# An antibody Fv against a YolD-like protein

The target is a YolD-like protein from Thermoactinomycetaceae, possibly a single domain of it. Its site spans helices, strands and loops, mixing charged side chains with a proline and phenylalanine patch.

Target sequence: MNIHKVSDPVQRTFQNHHTSSMFSLEHTIELIDRIQKAYENNSPILLVYRTPFGHRQFCGFVDRIEPDDRTIHLFNGSIKRKIDLTSMVTLELV

Starting Fv, with heavy and light chains each numbered sequentially: VH: EVQLQQSGAELVKAGASVKLSCPASGLYIELDKIHWVKQRPEQGLEWIGRILPLWGTAKFDPKFQGKATITADTSSNTAYLQLSSLTSEDTAVYYCAREVDVDLVYWGQGTTLTVSS VL: DIQMTQSSSSFSVSLGDRVTITCKATEDIDDDLAWYQQKPGSAPRLLISGAMPSQTGVPSRFSGSGSGKDYTLSITSLQTEDVATYYCQQAFSSPFTFGGGTKLEIK

Predicted structure:
């Protein structure tokens, strides 16, 4: 999985739009790096992410990253979740 | 305030092309996913396609391949839908919608396209 | 491609009714489904994200449920403002198809 395809465009956008949205862009780039490490180490994560109706949590493993869709796919047993990378709030290693 | 202010109604002759616009305000379109949805009179919603402006890439329902082109101009913060070789089947309301966290949260008001013979 | 089928195109309903609208996918969509409400003359409105029970900012009488291929939208104690057309949409894989819609009509 090539996470640089996702982080490089986000970094360029941050350089072009350095206003009140700047915090969320920098945070997202940081989380992408930590996801890459968790994926490489096959480590479970606890991810808090935004939905239109509030924050949710998912605890599980990184299944794959879809750079062309800007999404991450997580799983815990048979339960799977597709999450937009820019919706991530916090990540913890479990 | 996030808003998608779609262009006004269009009356276009069969065989021609049209380009519908979806200017966005209150957000950076570069970081979004913008979808286009068709609704024929008294019919249901039909997904046309989506663009990720930062990547400059679009995906389409195969039914619209060759019919629809989706683009975005990040400098004007505007997404576009171009429809070619218009027929009466293209008469519909066209919505743009902004995806937030995988769901279509913000919708434009729709642009009515009427294709005349 | 994944097709979404809503088994009824319309329901005749009475105020206060419990209404259940179904949506079936041709493939397992991992709960990546949304419900939209559309009133005449207006754009669709997101109502339910995923197969979750009631959502913040949506009246508690609306709830979503289901898994795999089979999903439902439930409205308990129907109100006049709930008379609309309801669409499901799968967000699992492109093309992100809609169901055909279910229109609620007052008897």
């Amino acid at each position: 999985m090539n996470i640089h395809k996702v982080s490089d465009p986000v970094q360029r956008t941050f350089q072009n739009h350095h206003t009140s949205s700047m915090f969320s862009l920098e945070h997202t780039i940081e989380l992408i790096d930590r996801i890459q490490k968790a994926y490489e180490n096959n480590s479970p994560i606890l991810l808090v992410y935004r939905t239109p109706f509030g924050h949710r949590q998912f605890c599980g493993f990184v299944d794959r990253i879809e750079p062309d869709d800007r999404t991450i796919h997580l799983f815990n047993g048979s339960i799977k979740r597709k999450i937009d990378l820019t919706s991530m709030v916090t990540l913890e290693l479990v | 305030e996030v808003q998608l202010q779609q262009s006004g109604a269009e009356l276009v002759k069969a065989g021609a092309s049209v380009k519908l616009s979806c200017p966005a305000s209150g957000l950076y379109i570069e970081l979004d996913k913008i979808h286009w949805v068709k609704q024929r009179p008294e019919q249901g919603l039909e997904w046309i396609g989506r663009i990720l402006p930062l990547w400059g890439t679009a995906k389409f329902d195969p039914k619209f391949q060759g019919k629809a082109t989706i683009t975005a101009d990040t400098s004007s913060n505007t997404a576009y839908l171009q429809l070619s070789s218009l027929t009466s089947e293209d008469t519909a309301v066209y919505y743009c919608a902004r995806e937030v966290d995988v769901d279509l949260v913000y919708w434009g008001q729709g642009t009515t396209l009427t294709v005349s013979s | 491609d994944i097709q979404m089928t809503q088994s009824s195109s319309s329901f005749s309903v009475s105020l206060g009714d419990r209404v259940t609208i179904t949506c079936k996918a041709t493939e397992d969509i991992d709960d990546d489904l949304a419900w939209y409400q559309q009133k005449p003359g207006s754009a669709p409105r997101l109502l339910i994200s995923g197969a979750m029970p009631s959502q913040t900012g949506v009246p508690s009488r609306f709830s979503g449920s289901g898994s795999g291929k089979d999903y439902t939208l439930s409205i308990t104690s129907l109100q006049t403002e709930d008379v609309a057309t309801y669409y499901c949409q799968q967000a699992f894989s492109s093309p992100f198809t809609f169901g055909g819609g279910t229109k609620l009509e007052i008897k």

All structures and binding outcomes here are computed predictions, and none comes from an assay. Each round alters the parent sequence, meaning the best design so far.

## Heavy D32N and light T56V

Heavy D32 in CDR-H1 grazes target R70, and light T56 in CDR-L2 grazes target F53. With heavy D32N and light T56V, predicted binding drops sharply, so both are discarded. The variant cannot be placed reliably on the target. Losing a negative charge near an arginine may matter, but the two effects cannot be separated.

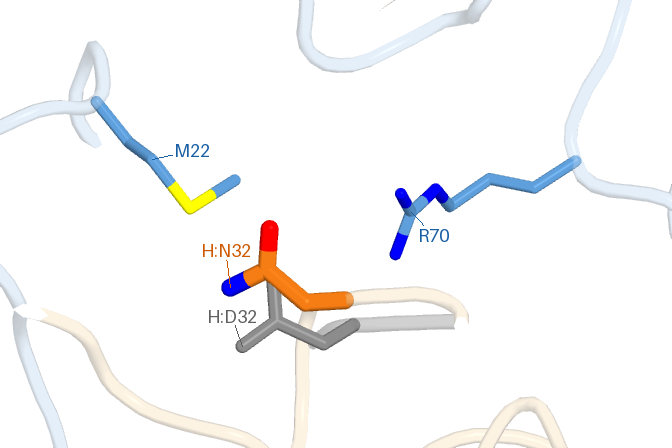
Heavy D32N near target M22 and R70, with the old side chain gray, the new one orange and target residues blue. Only one of the repeated predictions is pictured each time, with dashes for its possible hydrogen bonds; only those that persist from model to model count as bonds in the text.

## Heavy T57S

Heavy T57 in CDR-H2 makes no lasting contact with the target. T57S yields a binder predicted to grip more firmly, and it becomes the parent sequence. The serine has no lasting contact at this stage either, so the contacts leave the gain unexplained.

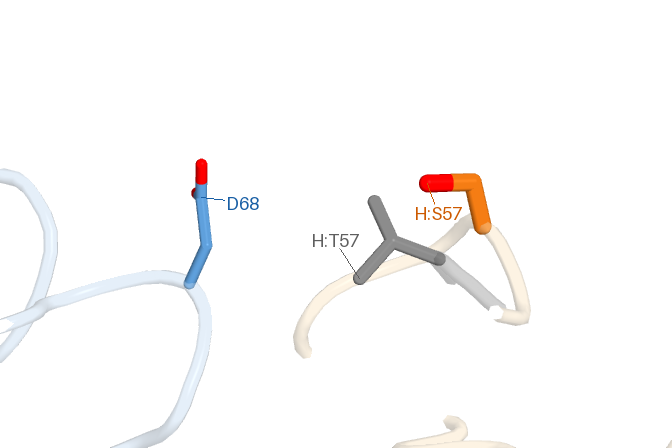
Heavy T57S beside target D68.

## Heavy L52H

Heavy L52 in CDR-H2 brushes target D68, D69 and R70. L52H greatly weakens predicted binding and is dropped. No dependable pose emerges. A rigid, polar ring may fit this edge less well than leucine does.

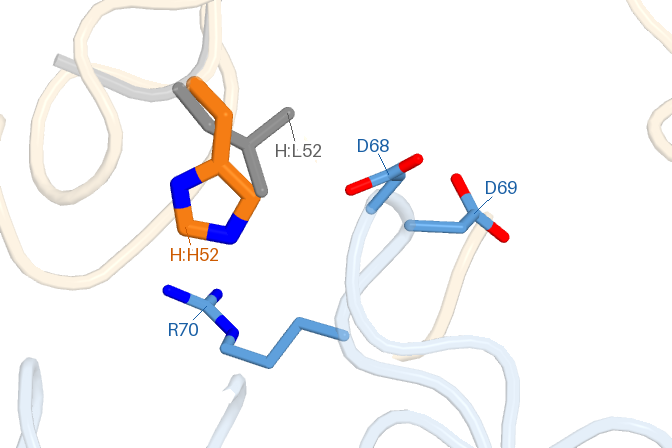
Heavy L52H, laid onto the earlier design's pose, with target D68, D69 and R70.

## Heavy V102L

Heavy V102 in CDR-H3 rests against target K82. Introduce V102L and the prediction is an improvement in binding, which is carried forward. Leucine reaches target D84 as well as K82, and its longer nonpolar side chain probably covers this strand better. Neighbouring contacts also change: heavy D101 gains a salt bridge to target R50 while losing a hydrogen bond to the target D84 backbone, and light D30 loses its salt bridge to target K80.

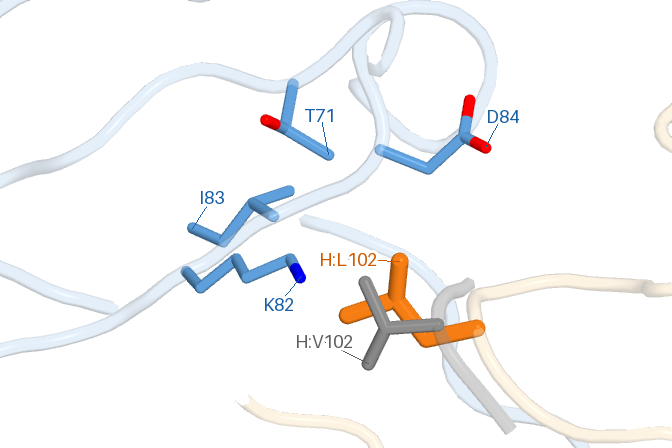
Heavy V102L with target T71, K82, I83 and D84.

## Heavy L31W

Heavy L31 in CDR-H1 lies against target F14 and L25, and its backbone hydrogen-bonds to target R70. Evaluated with L31W, the binder is predicted to bind about as strongly as the parent sequence, which is retained. Tryptophan meets target M22 and L25 and keeps the backbone bond, while heavy E30 loses its hydrogen bond to target H17. There seems to be room for bulk, but no net reward.

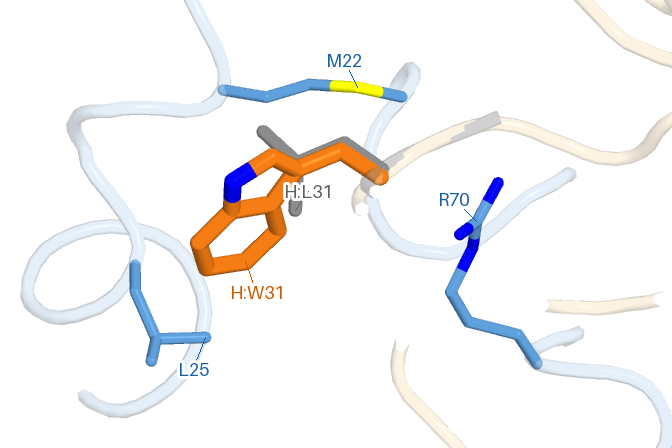
Heavy L31W with target M22, L25 and R70, the old binder laid onto the new pose.

## Heavy Y28F and E30D

In CDR-H1, heavy Y28 contacts target H17 and T19, and heavy E30 hydrogen-bonds to target H17. The Y28F and E30D variant is set against the parent sequence, and its predicted binding is far inferior. Neither substitution is kept. Phenylalanine only skims target H17, the shorter aspartate loses steady contact, and the salt bridge from heavy D101 to target R50 disappears. Either substitution could be responsible.

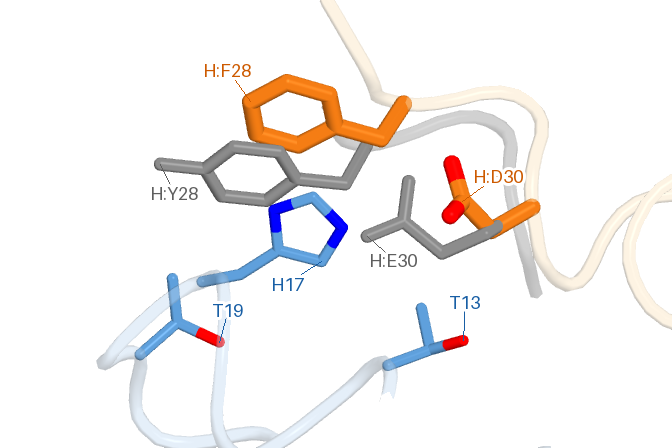
Heavy Y28F and E30D with target T13, H17 and T19.

## Heavy L102E

Heavy L102 covers target K82 and D84. With L102E, modelled binding falls steeply, so leucine stays. The complex has no trustworthy pose. Glutamate might seem a natural partner for the lysine, but it would also sit beside an aspartate and replace a nonpolar surface. Taken with V102L, this suggests a preference for hydrophobic cover.

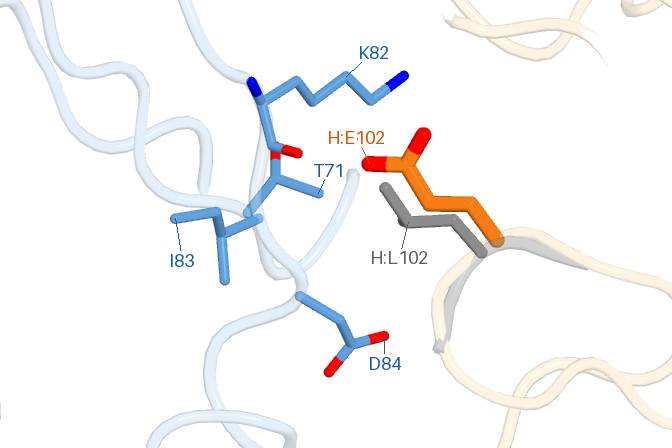
Heavy L102E, laid onto the earlier design's pose, with target K82, I83 and D84.

## Heavy E30I

Heavy E30 hydrogen-bonds to target H17. E30I yields a binder expected to grip far less firmly than the parent sequence, and it is set aside. Isoleucine touches target T13 but cannot form that hydrogen bond. Together with the earlier aspartate variant, this suggests that both glutamate's reach and its polar tip matter.

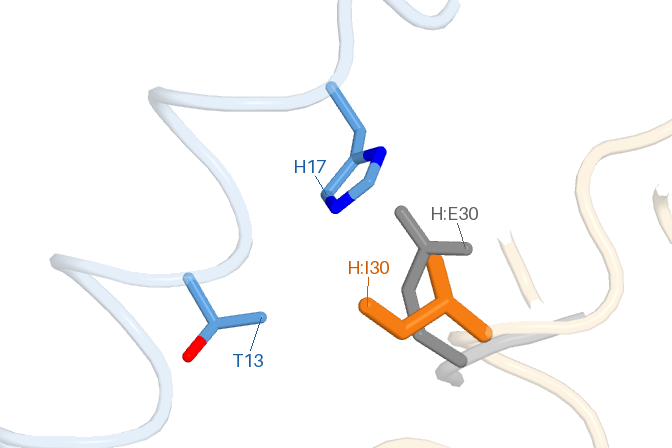
Heavy E30I with target T13 and H17.

## Heavy K33E

Heavy K33 in CDR-H1 forms a salt bridge with target D84, hydrogen-bonds to the target D69 backbone, and lies against target R70 despite their like charges. K33E severely weakens predicted binding and is rejected. No reliable placement is found. Reversing the charge probably turns attraction to the two aspartates into repulsion, outweighing any pairing with the arginine.

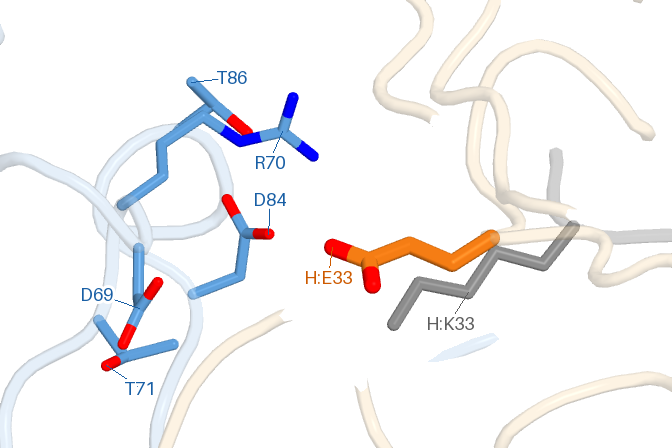
Heavy K33E with target D69, R70 and D84.

## Heavy L54E

Heavy L54 in CDR-H2 sits against target P9 and T13. Introduce L54E and the model shows a decline in binding, leaving the parent sequence in place. Glutamate gives up those contacts for a salt bridge to target R70. An ion pair that competes with water may not repay the lost nonpolar packing.

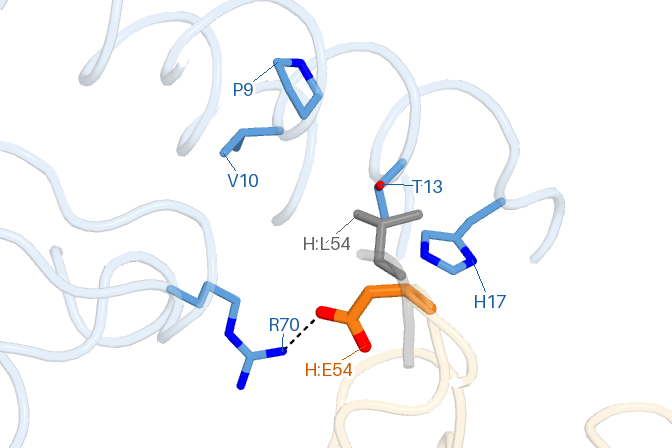
Heavy L54E with target P9, T13 and R70.

## Heavy W55L and light F92W

Heavy W55 in CDR-H2 contacts target V6, V10 and R70, while light F92 in CDR-L3 hydrogen-bonds through its backbone to target K82. Evaluated with heavy W55L and light F92W, the binder is predicted to bind more strongly, and both enter the parent sequence.

Heavy L55 now meets target D68, and heavy L52 settles against target R70. Light W92 keeps the backbone bond and spreads over target K80, R81 and K82. A broad indole suits the long aliphatic stems of such residues, although neither substitution can be credited alone.

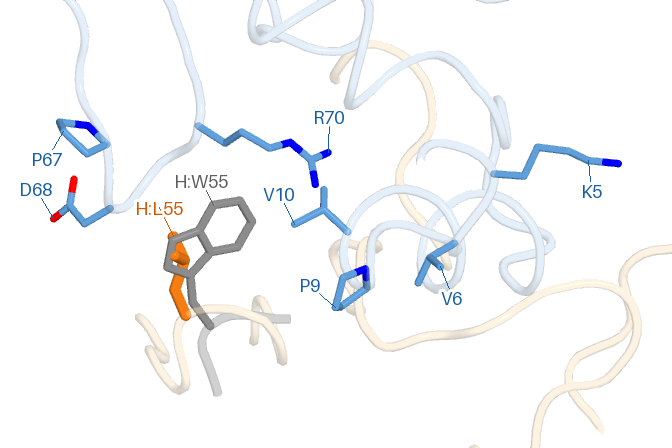
Heavy W55L with target V6, V10, D68 and R70.

## Heavy L31V and light P53Y

Heavy L31 touches target L25 and keeps its backbone bond to target R70. Light P53 in CDR-L2 has no persistent contact. Set against the parent sequence, the variant with heavy L31V and light P53Y is inferior in predicted binding and is not kept.

Tyrosine reaches target F53 and hydrogen-bonds to target R56, but the pose shifts. Valine keeps only the backbone bond, and heavy D103 and light L46 both leave target P52. These losses may outweigh the new contacts, with either substitution a possible cause.

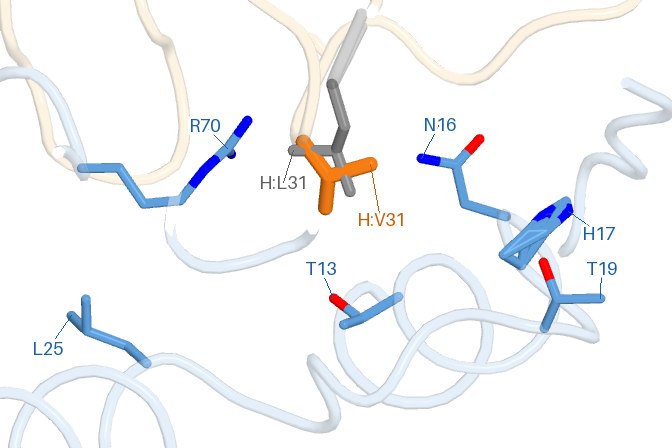
Heavy L31V with target H17, L25 and R70.

## Heavy D101Q and light S49N

Heavy D101 in CDR-H3 contacts target R50, T51 and P52, with a salt bridge to that arginine and a hydrogen bond to target S87. Light S49, in the framework, touches target P52 and F53. With heavy D101Q and light S49N, predicted binding goes up, and both are carried forward.

Glutamine nestles among target Y49, T51, I83 and S87, keeps the bond to S87, and adds hydrogen bonds to the backbone of target K82 and D84. Light N49 retains only target F53. A neutral amide can both donate and accept hydrogen bonds, which plausibly repays the lost salt bridge, but the gain belongs to the pair.

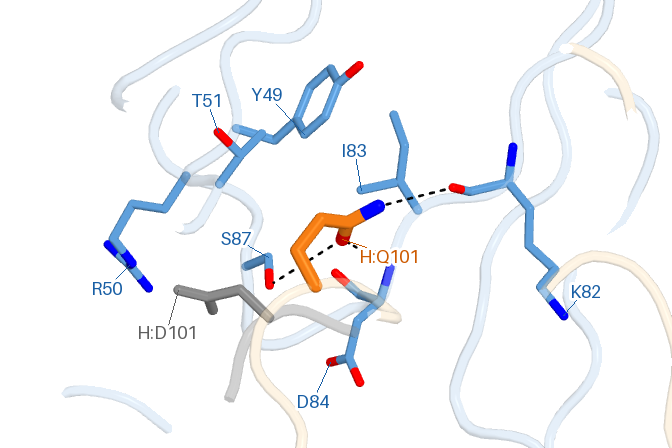
Heavy D101Q with target Y49, T51, K82, I83, D84 and S87.

## Heavy D103S

Heavy D103 in CDR-H3 leans on target P52. D103S yields a binder predicted to grip about as firmly as the parent sequence, and it is not adopted. Serine scarcely reaches the proline, and heavy K59 loses a salt bridge to target D69. Light N49 and V58 gain contact with target P52 and F53 respectively, perhaps compensating.

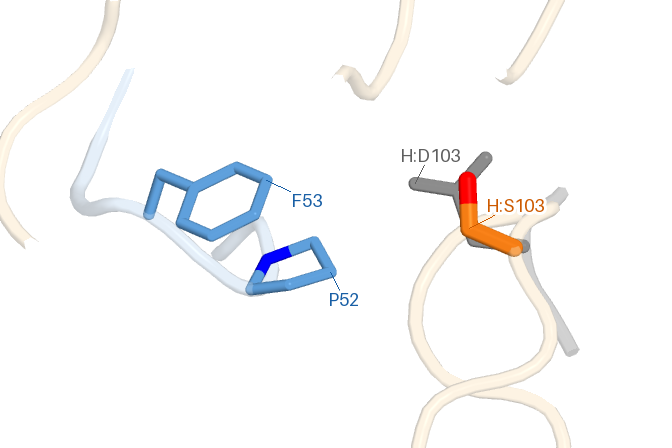
Heavy D103S with target P52 and F53.

## Heavy L31F and D103N

Heavy L31 still contacts target L25 and R70, and heavy D103 contacts target P52. L31F and D103N leave predicted binding essentially unchanged, so the parent sequence stands. Phenylalanine meets target H17 and F23 and preserves the backbone bond to R70, while asparagine stays against the proline. This fits the tolerance seen with L31W and D103S.

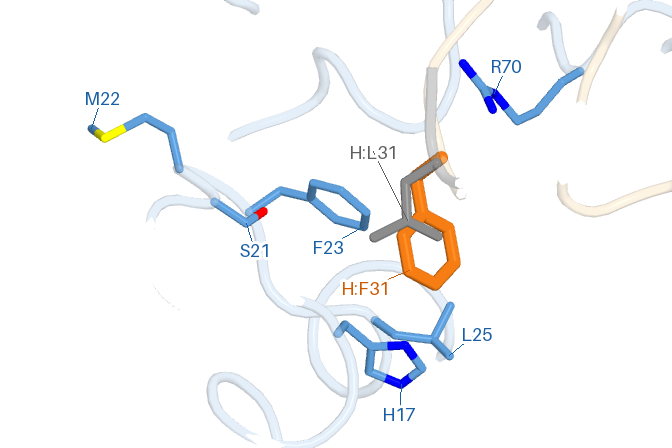
Heavy L31F with target H17, F23, L25 and R70.

## What the target favors

The best design carries heavy W55L, T57S, D101Q and V102L with light S49N and F92W. It is predicted to bind far better than the starting Fv, through a confidently modelled interface.

Final sequence: VH: EVQLQQSGAELVKAGASVKLSCPASGLYIELDKIHWVKQRPEQGLEWIGRILPLLGSAKFDPKFQGKATITADTSSNTAYLQLSSLTSEDTAVYYCAREVQLDLVYWGQGTTLTVSS VL: DIQMTQSSSSFSVSLGDRVTITCKATEDIDDDLAWYQQKPGSAPRLLINGAMPSQTGVPSRFSGSGSGKDYTLSITSLQTEDVATYYCQQAWSSPFTFGGGTKLEIK

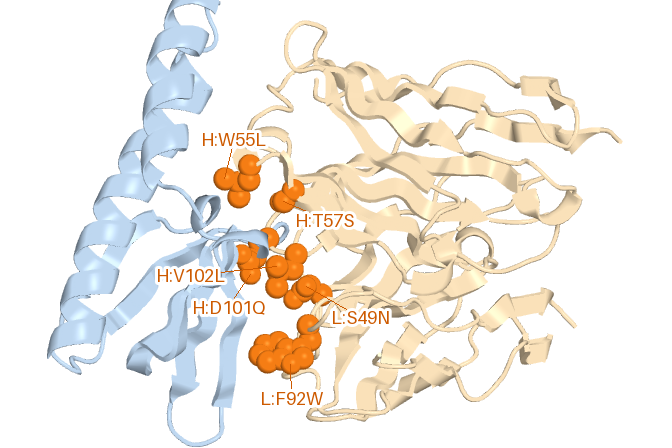
The whole final complex, with the target pale blue, the binder pale orange and side chains that differ from the start as orange spheres.

The predictions favor a binder organized around target K80 to D84. Heavy 33 needs a positive side chain facing target D69 and D84, and heavy 102 prefers leucine over target K82. A hydrogen-bonding amide at heavy 101 and a broad aromatic at light 92 also suit this strand, though each was tested only with a second substitution.

On the flanks, heavy V100 and V105 and light L46 and M52 supply nonpolar cover for target P52 and F53. Heavy R50 and K59 pair with target D69, and heavy S57 finally hydrogen-bonds to the target D68 backbone. Heavy 31 accepts leucine or an aromatic, keeping its backbone bond to target R70, while heavy 103 tolerates small polar residues.

The predictions argue against glutamate at heavy 33, 54 or 102, histidine at heavy 52, and shortening heavy E30 or making it nonpolar. A nearby lysine or arginine on this target is not reason enough to add a negative charge.